Biochemist: The starting design is a nanobody against the bacterial addiction module toxin RelE.

Target: MAWTIDFDKKAKKEFASLEKSAQNQIDKFLLKLMKSVNPRQFGEALKGNMQSFWRYRVGDYRLICSIHDKVLIVVVLRVKHRKEVYKKNI

Starting binder: QVQLVESGGGSVQAGGSLRLSCAASGSIFSSASMAWFRQAPGKGREGVAVIRSEKGYADAVKGRFTISQDNAKNTLYLQMNSLKPEDTAMYYCAAVLSYRDPGSLFDASNYLYWGQGTQVTVSS

Backbone model:
């Protein structure tokens, strides 16, 4: 059983701005999600959402994903550095 | 694990054609960017053709090579026509799962998963 990994338009832009080492670290994590029976085991639900929206911690980065069980797709919606929330409050 | 296995290499005379195949394990094709690279003796690896949403080609092979994939068979192809001696190289299939900017897809350092290669030799 394998999950399809896809990227939302916003996540593509955020991912493209990362250093190559960070991109490679996240790539290895996404491979783990793709091969898993239960991609939810590696992260946590966002507040008030038990099924669709999930957050993963990959080093200093956070992935916000939507999980689509009927079609076996995980869509990466956002890729944020843990300090990025701090920058946006400027 | 991701496994990529190339086949279809060989020796041909200039002007000839070959079709390379790359069999991939798992469902990598539904998620990955895929590419063909080549390395001639004494030279670095160079990108030849890329595919994700759209196809892309190096200038040296435009109009002669065609990249394609069959997702049902988990196979990537490179059709090489009008072969020249300068096309002689080891040809590698490569993949990366995560998104990479289209302008960088010919850069070998962006690819994490590689086949062992298949030799193409073009004699004059």
């Amino acid at each position: 059983m394998a999950w399809t990994i896809d990227f939302d338009k916003k996540a593509k832009k955020e991912f493209a701005s990362l250093e190559k080492s960070a991109q490679n670290q996240i790539d290895k994590f996404l491979l783990k999600l793709m091969k898993s029976v239960n991609p939810r085991q590696f992260g946590e639900a966002l507040k008030g959402n038990m099924q669709s929206f999930w957050r993963y911690r990959v080093g200093d980065y956070r992935l916000i994903c939507s999980i689509h069980d009927k079609v076996l797709i995980v869509v990466v919606l956002r890729v944020k550095h843990r300090k990025e929330v701090y920058k946006k409050n400027i | 694990q991701v496994q990529l296995v190339e086949s279809g290499g060989g020796s041909v005379q200039a002007g000839g054609s070959l079709r390379l195949s790359c069999a991939a394990s798992g469902s990598i094709f539904s998620s990955a960017s895929m590419a063909w690279f080549r390395q001639a003796p004494g030279k670095g690896r160079e990108g030849v053709a890329v595919i994700r949403s759209e196809k892309g080609y190096a200038d040296a092979v435009k109009g002669r090579f065609t990249i394609s994939q069959d997702n049902a068979k988990n196979t990537l192809y490179l059709q090489m026509n009008s072969l020249k001696p300068e096309d002689t190289a080891m040809y590698y299939c490569a993949a990366v799962l995560s998104y990479r900017d289209p302008g960088s897809l010919f850069d070998a350092s962006n690819y994490l998963y590689w086949g062992q290669g298949t030799q193409v030799t073009v004699s004059s």

How does it sit?

Structural biologist: Every structure and outcome here is computed, and none comes from measurement. Numbering is sequential along each chain, not by an antibody scheme. The binder's CDR3 lies against a helical surface, with Leu97 on target Leu31 and Met34, Tyr99 near target Phe7 and Lys12, and Asp107 paired with target Lys20. Several CDR3 residues gather around target Asp27, while CDR1 reaches a target strand at Thr4 and Ile5.

Biochemist: Does Y99R/S109G hurt binding?

Structural biologist: Yes, predicted binding suffers badly. Binder Tyr99 rests against target Phe7, Lys12 and Phe15, and binder Ser109 hydrogen-bonds to target Lys20. The variant has no reliable placement. Arginine would bring positive charge beside a lysine, and glycine removes a hydroxyl, so either could be responsible.

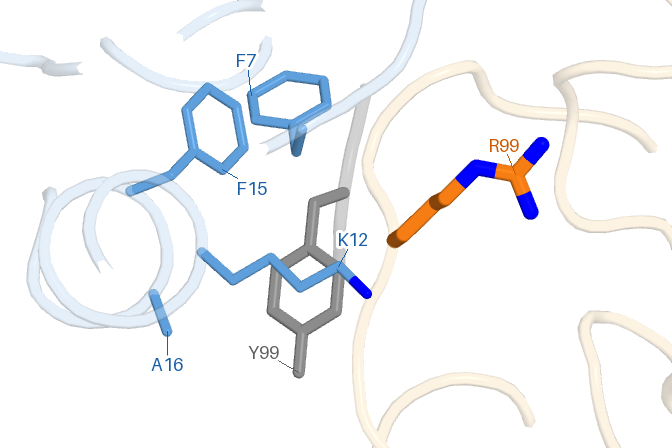
Y99R laid onto the earlier pose, with the old side chain gray, the new one orange, and target Phe7, Lys12 and Phe15 blue. The close-ups each come from a single predicted structure, whose polar contacts are dashed; the discussion ignores those that don't recur across predictions.

Biochemist: Might the S98M/Y113D variant bind more poorly?

Structural biologist: Yes, poorer binding is expected. Binder Ser98 and Tyr113 both hydrogen-bond to target Asp27, and the tyrosine also covers target Leu31. The new contacts are uncertain, but methionine may crowd the site, and aspartate may be repelled by that target carboxylate.

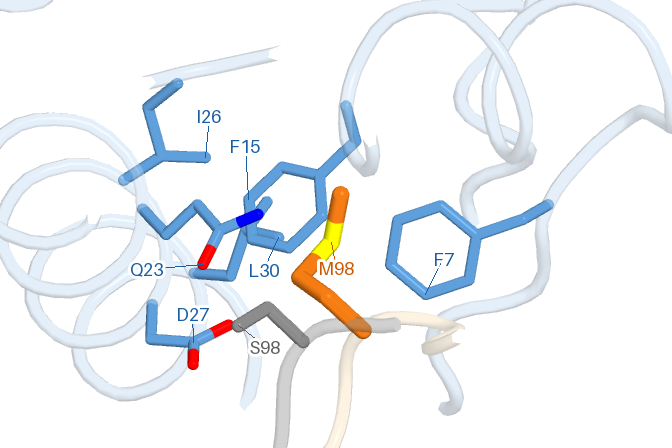
S98M beside target Phe15, Asp27 and Leu30.

Biochemist: Is L97R/R100K bad news for binding?

Structural biologist: Yes, very bad news in the prediction. Binder Leu97 lies on target Leu31 and Met34, while binder Arg100 meets target Gln23 and hydrogen-bonds to Asn24. No dependable arrangement emerges. Charge on a greasy patch is a plausible cost, though the shorter lysine could also matter.

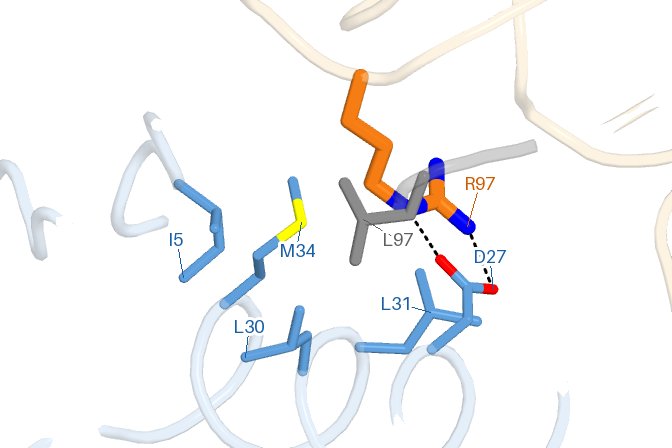
L97R near target Leu30, Leu31 and Met34.

Biochemist: Is L97F/Y113D neutral as far as binding goes?

Structural biologist: No, it is predicted to be strongly detrimental. Binder Leu97 and Tyr113 share target Leu31. A rigid ring might fit poorly in place of the leucine, and aspartate offers little nonpolar surface, but the variant's geometry is too uncertain to tell. The starting design stays.

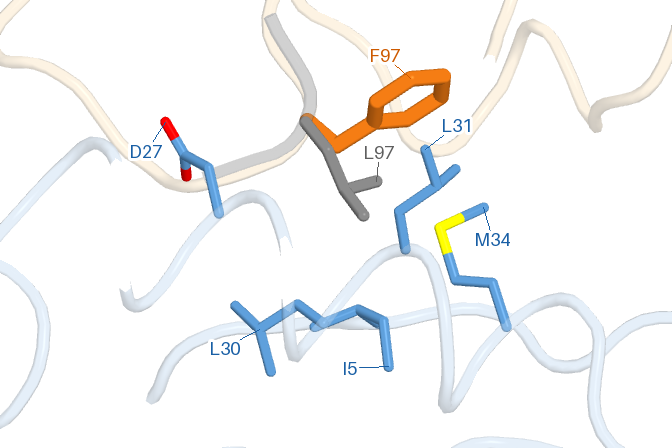
L97F with target Ile5, Leu31 and Met34.

Biochemist: Does S98G/Y113F hurt binding?

Structural biologist: No, it is predicted to help, and this becomes the best design so far. Both substitutions remove hydroxyls that bond to target Asp27. Binder Gly98 keeps the backbone hydrogen bond to it, though the serine's packing on target Phe15 goes, and binder Phe113 still covers target Leu31. Binder Arg100 now forms a salt bridge with target Asp27, perhaps because the hydroxyls no longer compete for it. That may outweigh losing the backbone bond from binder Leu97 to the same aspartate and the contacts of the binder's N-terminus with target Leu31 and Lys35. Neither substitution can take sole credit.

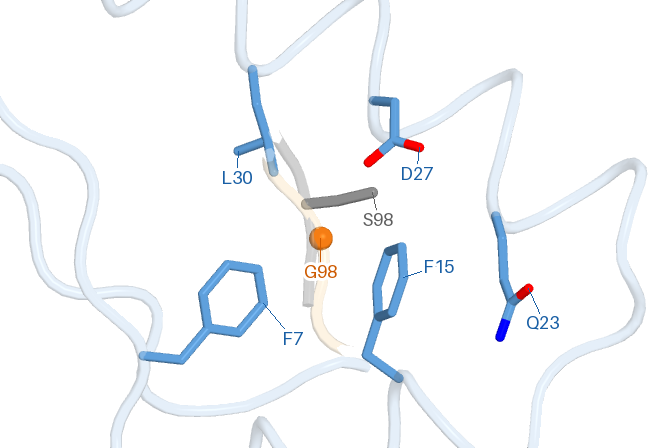
S98G beside target Phe15, Gln23 and Asp27.

Biochemist: Might adding R100F/D101R weaken binding?

Structural biologist: Yes, much poorer binding is expected. Phenylalanine cannot reproduce binder Arg100's salt bridge to target Asp27 or its hydrogen bond to Asn24. Binder Asp101 only grazes target Ala16, so losing the arginine seems the likelier cause, although the variant cannot be placed with confidence.

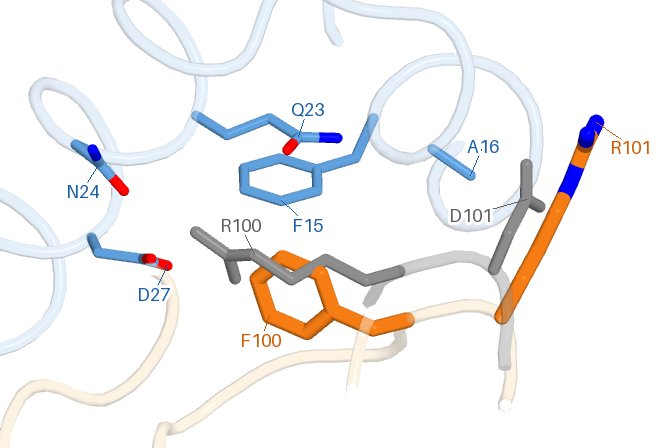
R100F/D101R laid onto the earlier pose, near target Ala16, Asn24 and Asp27.

Biochemist: I would like to ask whether G98M/Y99I is bad news.

Structural biologist: It is, with a large predicted loss. Binder Gly98 approaches target Asp27 through its backbone, and binder Tyr99 leans on target Phe7 and Lys12. With no trustworthy new structure, I can only infer that added bulk or the missing ring disrupts this stretch.

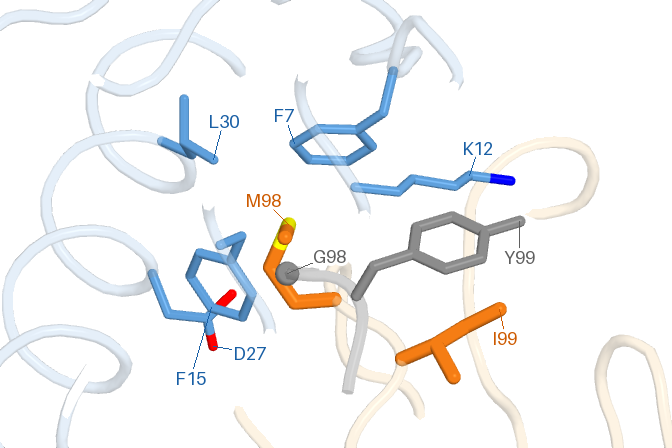
G98M/Y99I with target Phe7, Lys12 and Asp27.

Biochemist: Is G98N/L112M a neutral change?

Structural biologist: No, modelled binding is far worse. Binder Gly98 and Leu112 both contact target Asp27, and where their replacements settle is unclear. Asparagine may not fit the space glycine occupies, while methionine adds flexibility that could make packing more costly.

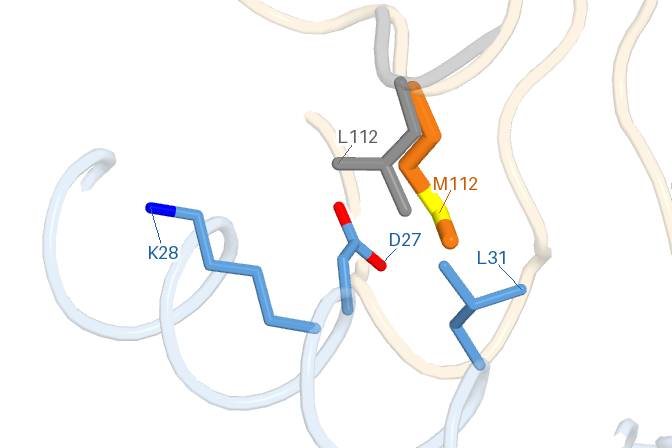
L112M laid onto the earlier pose, beside target Asp27, Lys28 and Leu31.

Biochemist: Does S27T/G98D hurt binding?

Structural biologist: Yes, it hurts predicted binding, and the binder shifts. Binder Ser27 rests on target Met34, whereas threonine only brushes target Ala2 and Lys35. Binder Asp98 loses glycine's bond to target Asp27, possibly through charge repulsion. Binder Tyr99 gains target Ile5 and Phe15, and binder Leu97 trades target Leu30 for Asp27, but binder Ser31 lets go of the target strand.

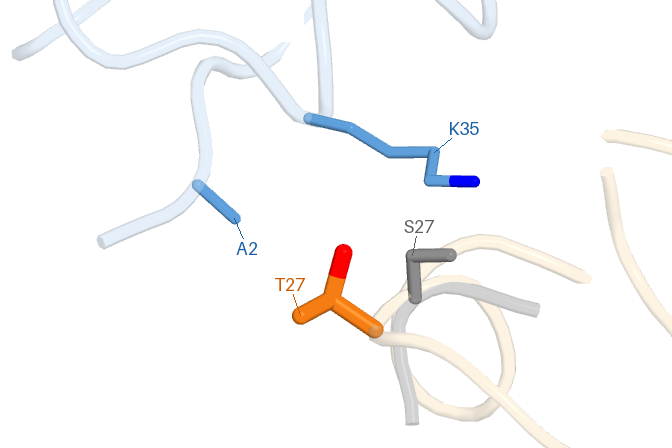
S27T near target Ala2 and Lys35, with the old binder laid onto the new pose.

Biochemist: Might Y99V alone bind more poorly?

Structural biologist: Yes, far poorer binding is expected. Binder Tyr99 spans target Phe7 and Lys12, and valine yields no convincing complex. This substitution stands alone, so the position clearly matters to the prediction. A short, branched side chain probably lacks the ring's reach and flat surface.

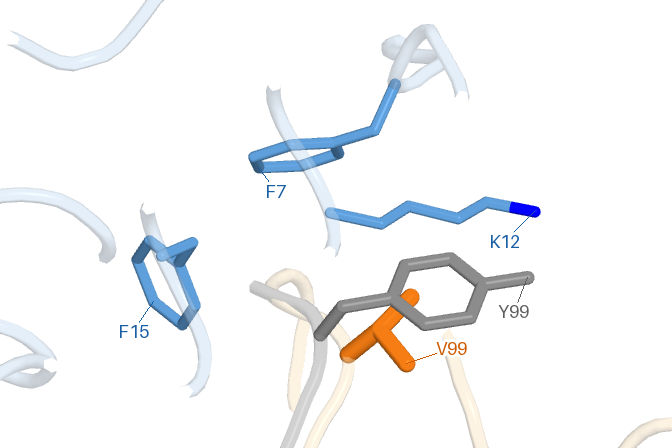
Y99V facing target Phe7, Lys12 and Phe15.

Biochemist: Is S31I/L112Y bad news for the binder?

Structural biologist: Yes, computed binding falls steeply. Binder Ser31 hydrogen-bonds to the backbone of target Ile5, which an isoleucine side chain cannot do. Binder Leu112 sits against target Asp27, where tyrosine might be too bulky. Both explanations are tentative, since the variant's position is unresolved.

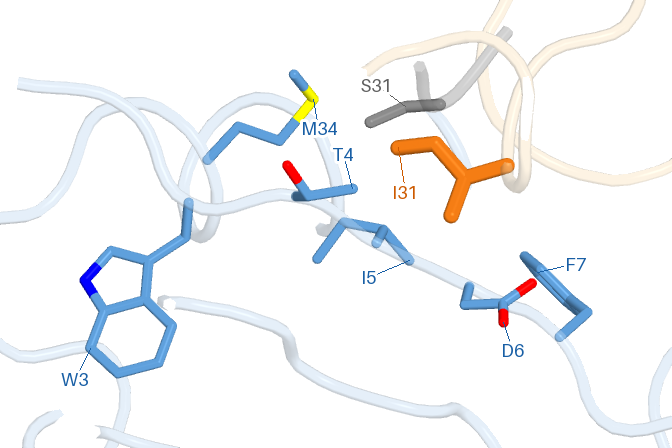
S31I along target Thr4, Ile5 and Asp6.

Biochemist: Is V96R/L97M neutral for binding?

Structural biologist: No, it is expected to be highly detrimental. Binder Val96 hardly reaches target Asp27, while binder Leu97 nestles among target Leu30, Leu31 and Met34. An arginine near that aspartate sounds attractive, but no credible arrangement supports a pairing. It may distort the loop, or methionine may fill the patch less well.

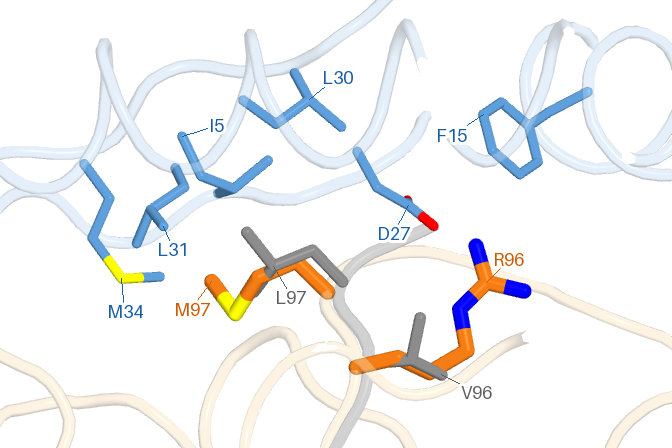
V96R/L97M laid onto the earlier pose, with target Asp27, Leu30, Leu31 and Met34.

Biochemist: Does Y99F/S109D hurt binding?

Structural biologist: Yes, it is predicted to hurt. Binder Phe99 keeps the tyrosine's contact with target Lys12 but loses Phe7. Binder Ser109's hydrogen bond to target Lys20 gives way to a glancing contact from aspartate, so opposite charges do not guarantee a salt bridge. Either loss could contribute.

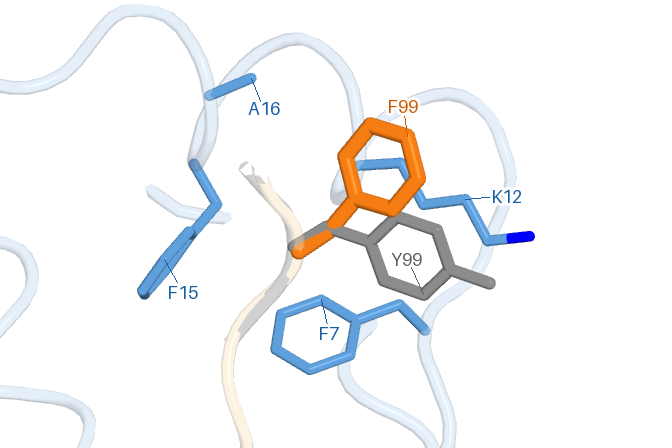
Y99F beside target Phe7, Lys12 and Phe15.

Biochemist: Might the D107E/N110Q variant bind less well?

Structural biologist: Yes, much weaker binding is expected. Binder Asp107 forms a salt bridge with target Lys20, but glutamate finds no lasting partner. Binder Asn110 skims target Lys20, Asn24 and Asp27, and glutamine merely skims Gln23. Binder Val2 regains target Leu31, but binder Ser27 loses target Met34 and binder Arg100 its bond to target Asn24. Each substitution adds just a methylene, which suggests that length matters here.

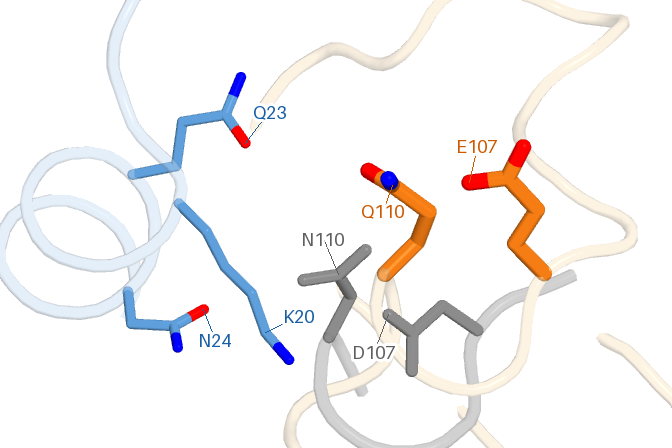
D107E/N110Q near target Lys20, Gln23 and Asn24.

Biochemist: I would like to ask whether S53D/Y99F is bad news.

Structural biologist: No, it is good news for predicted binding, and both substitutions join the best design so far. Binder Ser53 in CDR2 has no stable partner, whereas aspartate forms a salt bridge with target Lys12. Binder Phe99 again keeps that lysine and loses target Phe7. Since Y99F also appears in a losing variant, the bridge is the likelier benefit, though S53D is not tested alone.

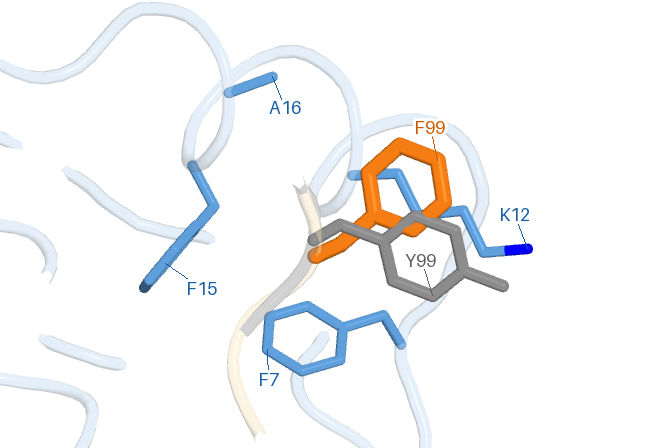
Y99F with target Phe7, Lys12 and Ala16.

Biochemist: Is D53N/D101G a neutral change?

Structural biologist: No, it is very detrimental to modelled binding. Asparagine removes the charge that pairs binder Asp53 with target Lys12. Binder Asp101 scarcely meets target Ala16, but glycine could loosen CDR3. The variant has no well-defined placement, and the lost bridge may not explain everything, since earlier designs dock without it.

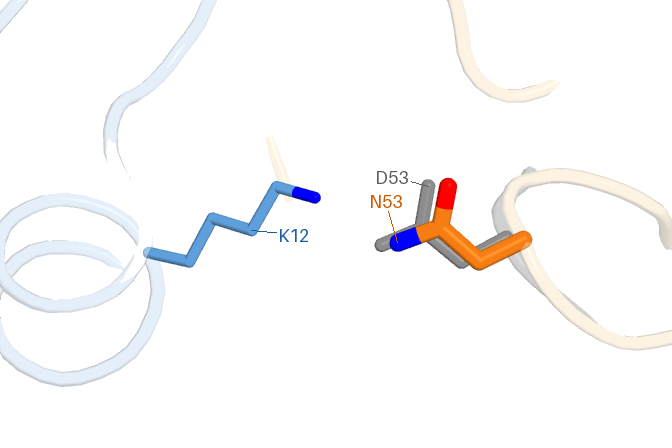
D53N laid onto the earlier pose, beside target Lys12.

Biochemist: Does L112T hurt binding?

Structural biologist: No, it is predicted to help, and it is kept. Binder Leu112 presses on target Asp27, while threonine only grazes it. Binder Phe99 gains target Ala16, and binder Arg100 loses target Phe15. A smaller, polar residue may suit the edge of a salt bridge better, though the contacts alone do not clearly explain the gain.

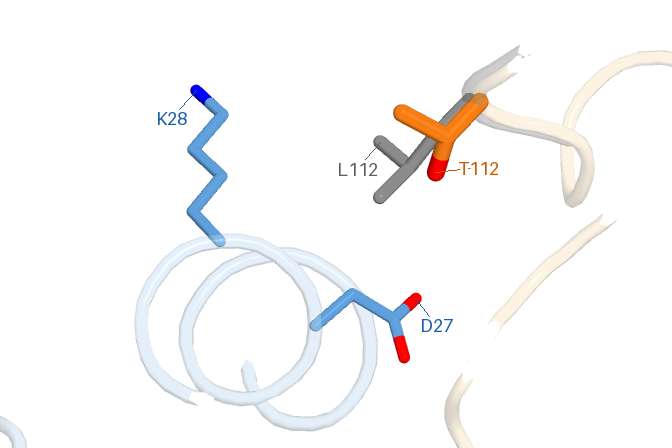
L112T next to target Asp27 and Lys28.

Biochemist: Which design is best overall?

Structural biologist: The one carrying S53D/S98G/Y99F/L112T/Y113F. It is predicted to bind far better than the start, with a confidently modelled interface.

Final binder: QVQLVESGGGSVQAGGSLRLSCAASGSIFSSASMAWFRQAPGKGREGVAVIRDEKGYADAVKGRFTISQDNAKNTLYLQMNSLKPEDTAMYYCAAVLGFRDPGSLFDASNYTFWGQGTQVTVSS

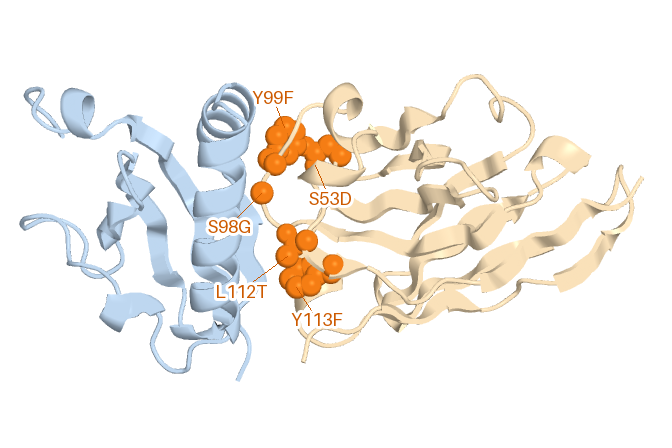
The final complex, with the target pale blue, the binder pale orange, and side chains that differ from the start as orange spheres.

Biochemist: What does this target want from a binder?

Structural biologist: The predictions favor nonpolar packing flanked by well-placed charges. Binder Leu97 covers target Leu30, Leu31 and Met34, helped at Leu31 by binder Phe113. Target Asp27 takes a backbone bond from binder Gly98 and a salt bridge from binder Arg100, with threonine preferred over leucine at nearby binder position 112. Target Lys12 takes an aromatic ring at binder position 99 and aspartate at 53, while target Lys20 takes binder Asp107 and Ser109. Binder Ser30 and Ser31 supply hydrogen bonds to the target strand.

The predictions most directly disfavor valine at binder position 99. On the weaker evidence of paired substitutions, they also disfavor larger side chains at 98, aspartate at 109 or 113, a longer acid at 107, and the replacements tried for binder Ser31, Leu97 and Arg100.